# Side-chain replacements in a nanobody against a TubC docking domain protein

Target, a TubC N-terminal docking domain-containing protein from a Peptococcaceae bacterium: MLAHELLNRLKKAGCEVRVDGETIKVRGGALTDDLRQAIRQNKPHLLAYLQEQAINTLLIKTHNRIKPCQFTKEPLTWAVEHDRRDISYALFEAEVNFSGAVLGKRIDEASHWADRLAAAWERLYASSRAVS

Starting nanobody: EVQLVESGGGLVQPGGSLRLSCAASGRTSSLDSAGWFRQAPGQEREFVALIIFEGGRTDYSDSAKGRFTISRDNAKNTVYLQMNSLKPEDTGVYFCAAANFGELPNGYWGQGTQVTVSS

Folding the sequences together gives this model.
């Protein structure tokens, strides 16, 4: 059974399904013995699918927050040239840590660094408007 | 699809020097910056230095400034950290990182190399 098919059956049964680290949390709905067995039999695939969906959602959300602030294609250069070491540190640290958390499928950590990355871009953008 | 391999760590006395290397392989042409981070036991990973490949611009943490120098050999796809006047508080695992800031977030970590400053 494909992971998306199992998830659709769970949703049609009224179940809420989420990932919490390495654990699949299923709440509510008509969680029959057949559905419990299907989850156990397909856990690795369902877990990977839920993690991928959560990461993709986070990437889209983060992109939408950053896009309005992207006044330059060279944010590190801009920050260094304008003596904003605080922003250059924040940008680089958040970029690398976010990417690492995304690659490692560490969703809570990725969410934390996504927020830090977006905040660094917002500060950079605010700084650019103050100079002009 | 980019691999970063650090080397050059070791045991050194206070006041000594070490040179760390970070060799990049794979699809390295997309990378536009690199940096060094360090982590002491029980601590969060902290920023040490960065280099922006175009133009060679660098920046440093307050603790690194004046003692450490980040540099890059474009021909070898290798980034270095020259560490002088080492102190016991510089002890930790040093991680190389490289990224591309012109597109979606894209960054890579090395495995780390241990630096121990002790008498």
């Amino acid at each position: 059974m494909l992971a998306h098919e199992l998830l659709n059956r769970l949703k049609k049964a009224g179940c809420e399904v989420r990932v919490d680290g390495e654990t699949i949390k299923v709440r509510g709905g008509a969680l029959t013995d057949d559905l419990r067995q299907a989850i156990r039999q397909n856990k690795p695939h369902l877990l990977a699918y839920l993690q991928e969906q959560a990461i993709n959602t986070l990437l889209i959300k983060t992109h939408n927050r950053i896009k309005p602030c992207q006044f330059t294609k060279e944010p590190l250069t801009w920050a260094v040239e304008h003596d904003r070491r605080d922003i250059s540190y924040a940008l680089f640290e958040a970029e690398v840590n976010f990417s690492g958390a995304v690659l490692g499928k560490r969703i809570d950590e990725a969410s934390h660094w996504a927020d830090r990355l977006a905040a660094a871009w917002e500060r950079l953008y605010a700084s650019s408007r103050a100079v002009s | 699809e980019v691999q970063l391999v650090e080397s050059g760590g070791g045991l050194v006395q206070p006041g000594g020097s070490l040179r760390l290397s970070c060799a990049a392989s794979g699809r390295t042409s997309s990378l536009d910056s690199a940096g060094w981070f360090r982590q002491a036991p029980g601590q969060e990973r902290e920023f040490v230095a960065l280099i922006i490949f175009e133009g060679g611009r660098t920046d440093y943490s307050d603790s690194a400034k004046g003692r450490f120098t980040i540099s890059r050999d474009n021909a070898k796809n290798t980034v270095y950290l020259q560490m002088n006047s080492l102190k016991p508080e510089d002890t930790g695992v040093y991680f190389c990182a490289a990224a591309n800031f012109g597109e979606l977030p894209n960054g890579y970590w090395g495995q780390g190399t241990q630096v121990t400053v002790s008498s």

The site was mostly helical, with target Phe92 and Val96 forming a hydrophobic patch among polar residues such as Arg85, Glu95 and Ser99. The nanobody covered it with all three CDRs and part of its framework. Both chains are numbered sequentially.

All structures and effects on binding were computed, and none was tested experimentally. Each mutant was built on, and compared with, the incumbent, the best design up to that point.

## 1. L50M

Relative to the incumbent, L50M weakened the predicted association. Leu50 in CDR2 had packed against target Phe92, whereas methionine lay against target Ser88, and binder Ser61 lost its backbone hydrogen bond to target Tyr89. Branched leucine probably suited the aromatic ring better.

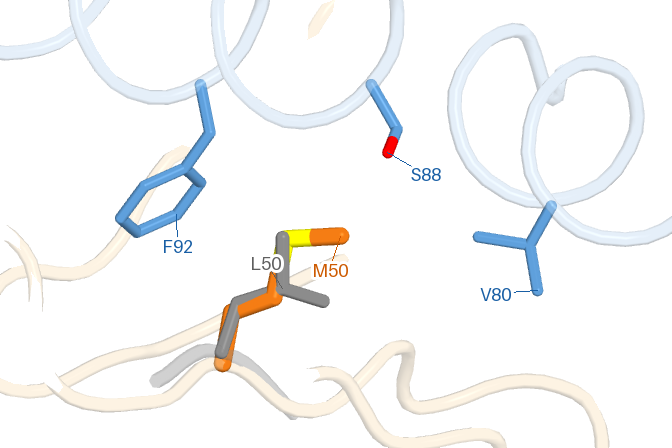
L50M beside target Val80, Ser88 and Phe92, with the old side chain gray, the new one orange and target residues blue. Throughout, dashed lines are the polar contacts of just the one model drawn; the discussion ignores those that don't recur across predictions.

## 2. G35K+I52T

Under G35K+I52T, the modeled interface became much weaker, and no reliable pose emerged. Gly35 in CDR1 had grazed target Phe92, while Ile52 in CDR2 had rested on target Leu76, Thr77 and Val80. A charge beside the hydrophobic patch may have been costly, but neither replacement was isolated.

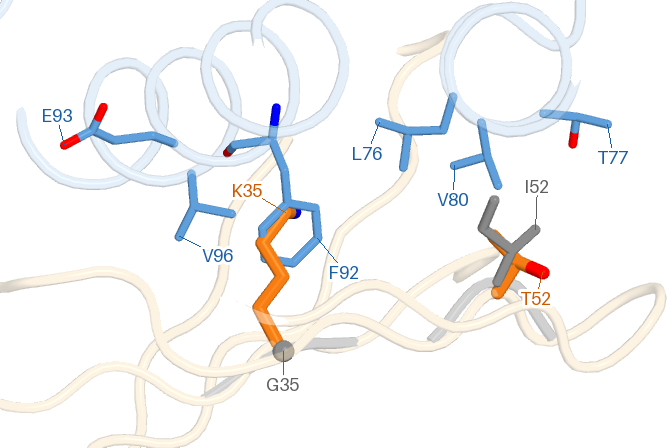
G35K+I52T laid onto the incumbent's pose, near target Leu76, Thr77, Val80 and Phe92.

## 3. L104S+G107L

Predicted affinity after L104S+G107L stood far below the incumbent's, again without a dependable pose. In CDR3, Leu104 had only brushed target Glu95, but the Gly107 backbone had hydrogen-bonded to target Ser99. Leucine may have crowded that close approach.

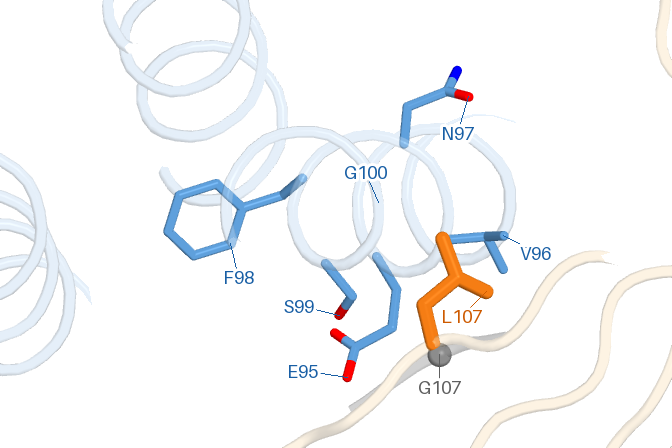
G107L laid onto the incumbent's pose, near target Glu95, Val96 and Ser99.

## 4. I52S+F101I

The I52S+F101I mutant was predicted to bind more tightly and became the incumbent. Ser52 traded hydrophobic packing for a hydrogen bond to target Thr77. In CDR3, Ile101 kept phenylalanine's contacts with target Pro75, Leu76, Phe92 and Glu95, losing Leu91 but reaching Trp121. Binder Phe37 gained target Val96, while binder Asp62 lost its salt bridge to target Arg85. The two replacements' contributions could not be separated.

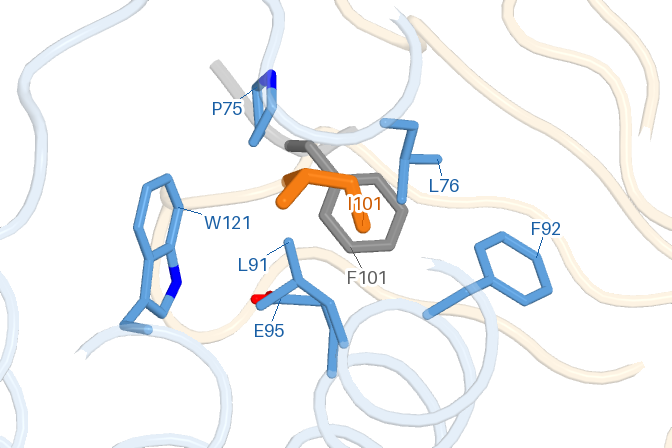
F101I among target Pro75, Leu76, Leu91, Phe92, Glu95 and Trp121.

## 5. E54I+G107N

E54I+G107N was predicted to be highly detrimental, and the complex could not be placed with confidence. Removing Glu54 from CDR2 eliminated a like charge beside target Glu74, but any benefit may have been outweighed by fitting asparagine where binder Gly107 had met target Ser99.

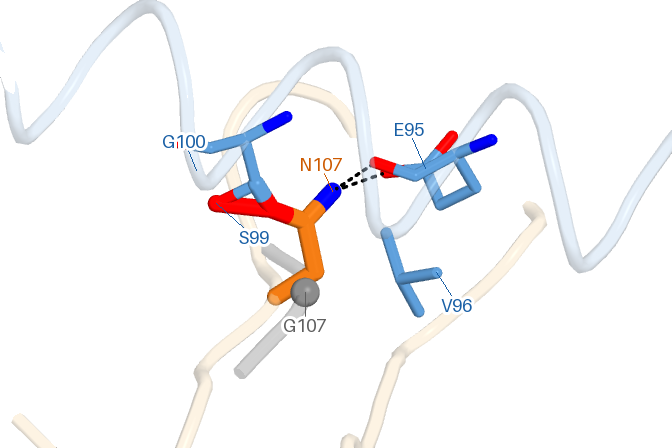
G107N near target Glu95, Val96, Ser99 and Gly100.

## 6. L104P+P105A

L104P+P105A strengthened the computed association and was carried forward. In the incumbent, Leu104 had packed against target Thr62, Phe98 and Leu117, which proline touched only lightly. Ala105 kept target Val102, exchanged Ser99 for Phe98 and formed a backbone hydrogen bond to target Glu95, as did binder Asn106. Shifting the proline freed an amide at position 105 and may have reshaped CDR3 favorably.

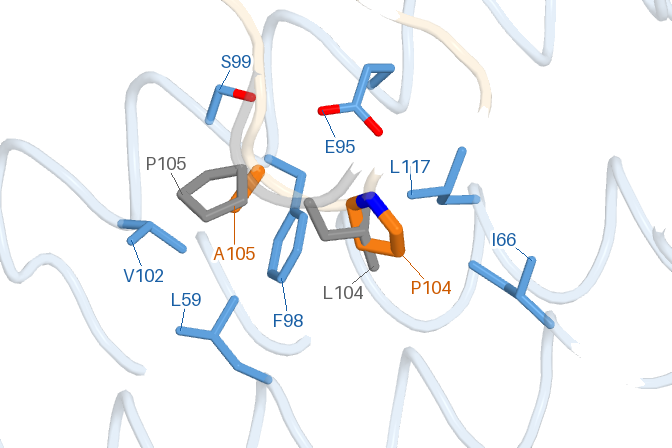
L104P+P105A near target Glu95, Phe98, Ser99, Val102 and Leu117.

## 7. G102N

With G102N, the modeled interface grew stronger, making this mutant the incumbent. Asparagine preserved glycine's backbone hydrogen bond to target Gln70, then packed against target Lys73 and hydrogen-bonded to its backbone. Binder Ile101 also picked up target Leu91. The amide side chain apparently gave CDR3 an extra anchor on a target loop.

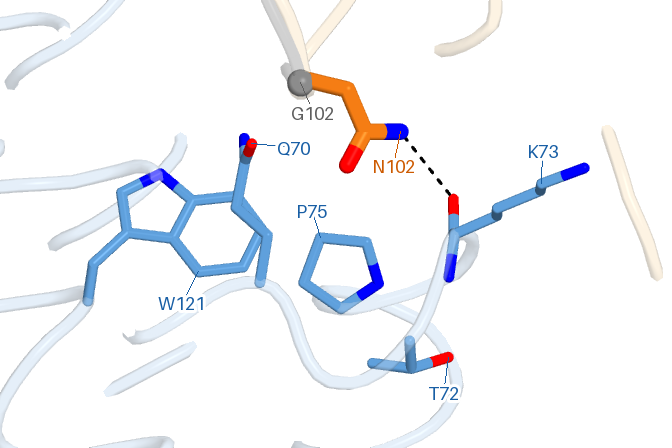
G102N beside target Gln70, Thr72, Lys73 and Pro75.

## 8. S33R+S52D

Estimated affinity after S33R+S52D fell far below the incumbent's, with no trustworthy pose. Ser33 in CDR1 had lain against target Phe92, and Ser52 had hydrogen-bonded to target Thr77. Arginine may have been too bulky for the first position, or aspartate repelled by nearby target Glu74.

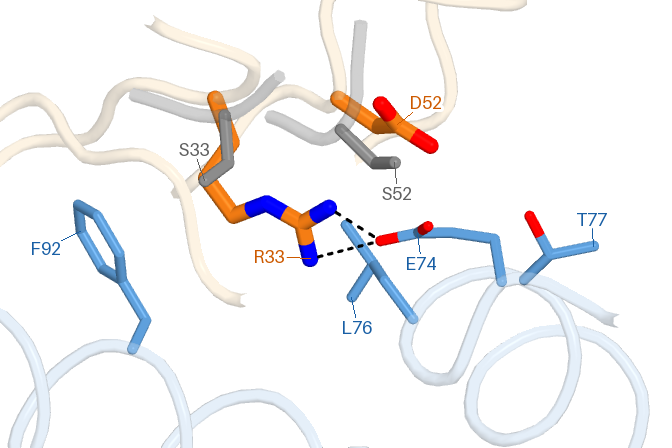
S33R+S52D near target Glu74, Leu76, Thr77 and Phe92.

## 9. N102G+G107Q

The N102G+G107Q mutant was expected to bind far less tightly and had no convincing pose. Reverting position 102 removed the side chain that had engaged target Lys73. Earlier designs had docked with glycine there, however, which implicated glutamine at binder position 107 in the lost pose.

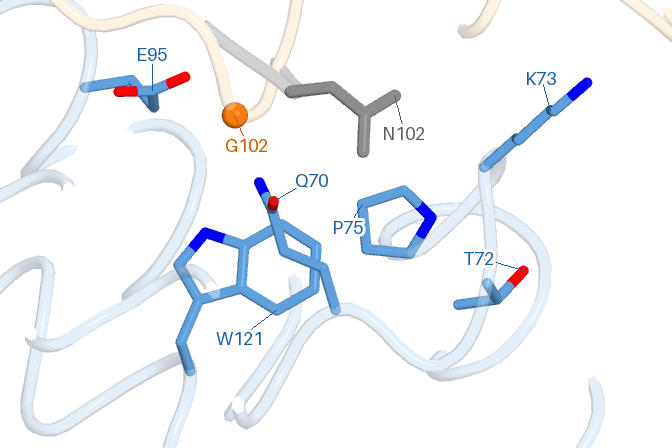
N102G near target Gln70, Thr72, Lys73 and Pro75.

## 10. A34D+A105H

A34D+A105H was computed to be very unfavorable for binding. His105 added contacts with target Leu59 and Ser99, while Asp34 in CDR1, like alanine, scarcely met target Phe92. Elsewhere, the Ser52 hydrogen bond to target Thr77 and Phe37 packing on target Val96 disappeared. Aspartate at a typically inward-facing position may have disturbed the nanobody itself.

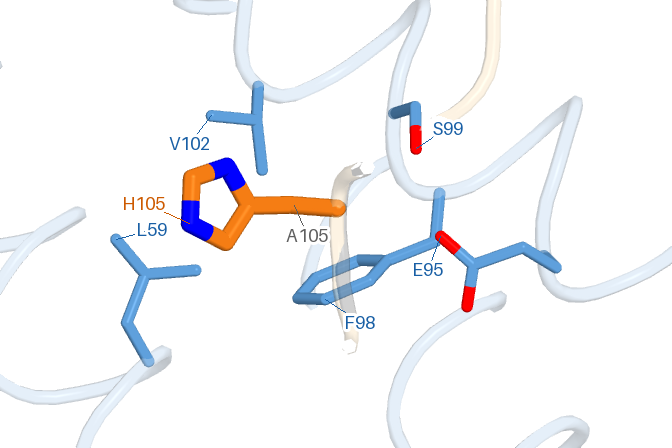
A105H among target Leu59, Glu95, Phe98, Ser99 and Val102.

## 11. A105Y+G107S

A105Y+G107S weakened the predicted association. Tyr105 reached target Leu59, and Ser107 added hydrogen bonds to target Glu95 and Ser99. However, binder Asn106, Glu54 and Asp59 lost hydrogen bonds to target Ser99, Thr77 and Ser88, respectively. The larger side chains may have made their local gains by displacing the rest of the binder.

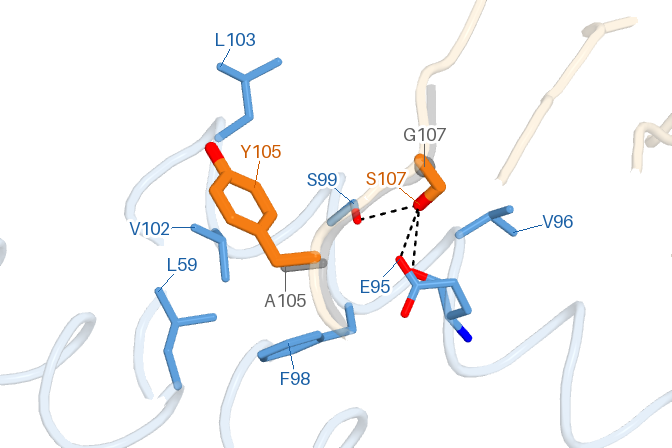
A105Y+G107S near target Leu59, Glu95, Val96, Phe98 and Ser99.

## 12. G35K+S52G

Under G35K+S52G, the computed interface became far weaker. Lys35 pressed against target Phe92, while binder Ser33 lost that contact and Gly52 could not replace serine's hydrogen bond to target Thr77. Both the missing hydroxyl and a charge against the aromatic ring plausibly contributed.

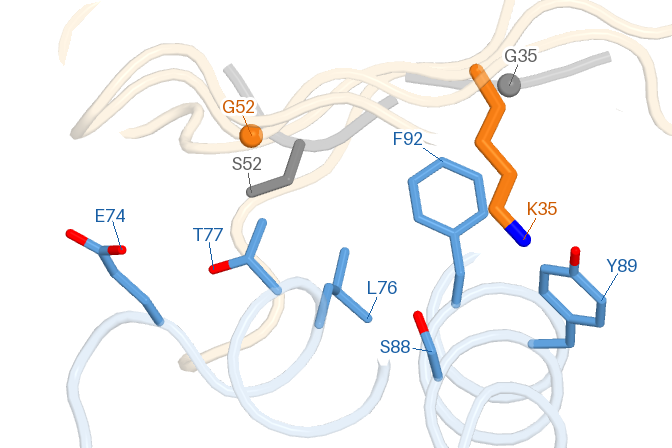
G35K+S52G near target Leu76, Thr77, Tyr89 and Phe92.

## 13. L50D

Predicted affinity after L50D was lower than the incumbent's. Aspartate still touched target Phe92, but binder Glu54 and Asp59 lost hydrogen bonds to target Thr77 and Ser88. Together with L50M, this suggested that the position needed both leucine's nonpolar character and its shape.

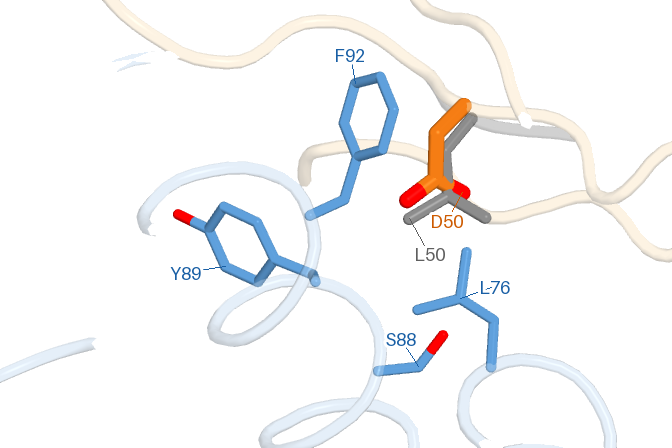
L50D near target Leu76, Ser88, Tyr89 and Phe92.

## 14. G35I+N100Y

The G35I+N100Y mutant was modeled as binding much less tightly. Ile35 packed against target Phe92, but binder Phe37 lost its contacts with target Phe92, Glu93 and Val96. Tyr100 in CDR3, like asparagine, hardly reached target Glu95. As with lysine, bulk at position 35 may have pushed neighboring side chains off the patch.

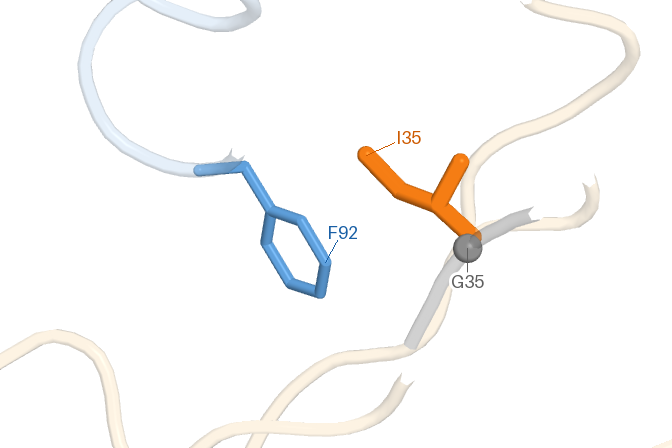
G35I beside target Phe92.

## 15. N100Y+P104R

N100Y+P104R was predicted to impair binding severely. Pro104 had by then settled against target Phe98; arginine lost that contact and, like Tyr100, only skimmed target Glu95. Binder Asn102 and Ser52 lost hydrogen bonds to target Gln70 and Thr77. CDR3 may have depended on proline's rigidity, though N100Y could also have been responsible.

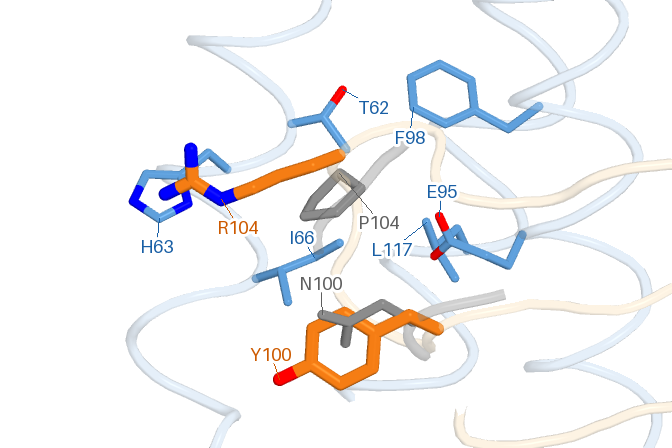
N100Y+P104R near target Ile66, Glu95, Phe98 and Leu117.

## 16. A34W+E54H

A34W+E54H weakened the modeled association. His54 stayed against target Glu74 without the like charge, but lost the backbone hydrogen bond to target Thr77. Trp34 remained marginal to target Phe92. The contacts did not reveal which replacement was at fault.

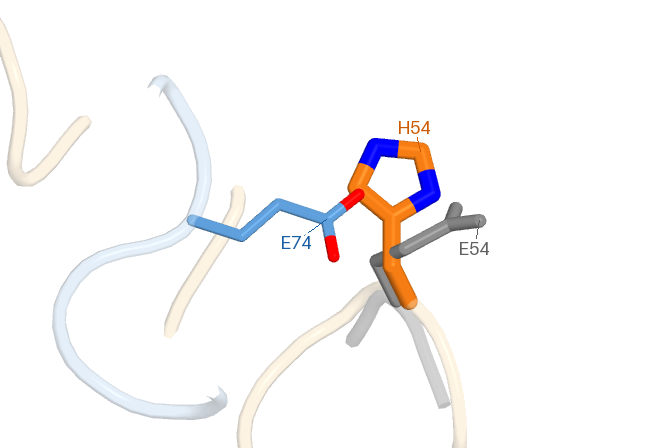
E54H beside target Glu74.

## 17. I101P

With I101P, the predicted interface became much weaker. Proline kept target Leu76 and gained a backbone hydrogen bond to target Trp121, but gave up target Pro75, Leu91, Phe92 and Glu95. Binder Asp59 also lost its salt bridge to target Arg85. Proline was probably too short and constrained to fill this pocket.

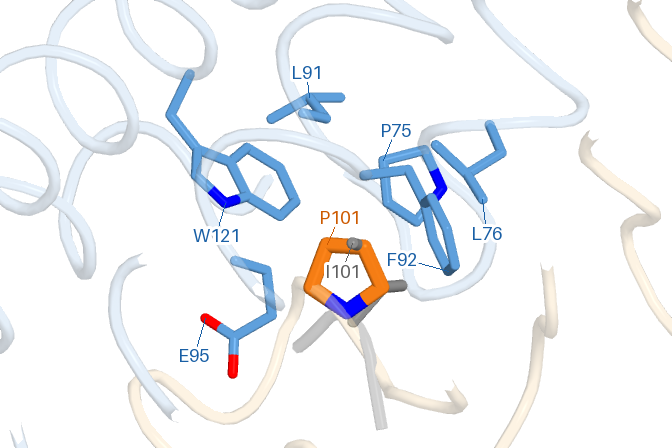
I101P among target Pro75, Leu76, Leu91, Phe92, Glu95 and Trp121.

## Final design and requirements of the site

The best design was mutant 7, carrying I52S+F101I+G102N+L104P+P105A. Its modeled interface was confident, and its predicted binding far exceeded that of the starting nanobody.

Final sequence: EVQLVESGGGLVQPGGSLRLSCAASGRTSSLDSAGWFRQAPGQEREFVALISFEGGRTDYSDSAKGRFTISRDNAKNTVYLQMNSLKPEDTGVYFCAAANINEPANGYWGQGTQVTVSS

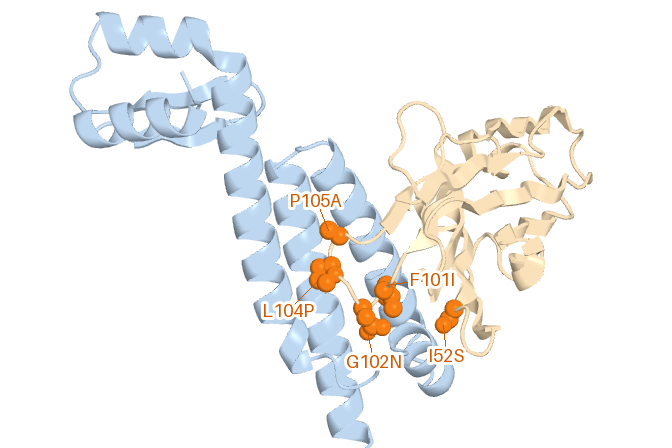
The final complex, with the target pale blue, the binder pale orange and side chains differing from the start as orange spheres.

The predictions favored a close, uncharged cover over target Phe92 and Val96, supplied by binder Ser33, Phe37, Leu50, Ala97 and Trp109, with a branched hydrophobic residue at binder position 101 filling the adjacent pocket. Around this core they favored polar anchors: binder Ser52 to target Thr77, Asn102 to the target Gln70–Lys73 loop, and Arg57 and Asp59 in salt bridges with target Glu81 and Arg85. Compact Pro104 and Ala105 suited target Phe98, with the backbone of binder residues 105–107 hydrogen-bonding to target Glu95 and Ser99.

They disfavored methionine or aspartate at binder position 50 and proline at 101. Every mutant that enlarged binder Ala34, Gly35, Asn100, Ala105 or Gly107 also fared worse, although each carried a second replacement. Added local contacts generally did not pay when established ones were lost elsewhere.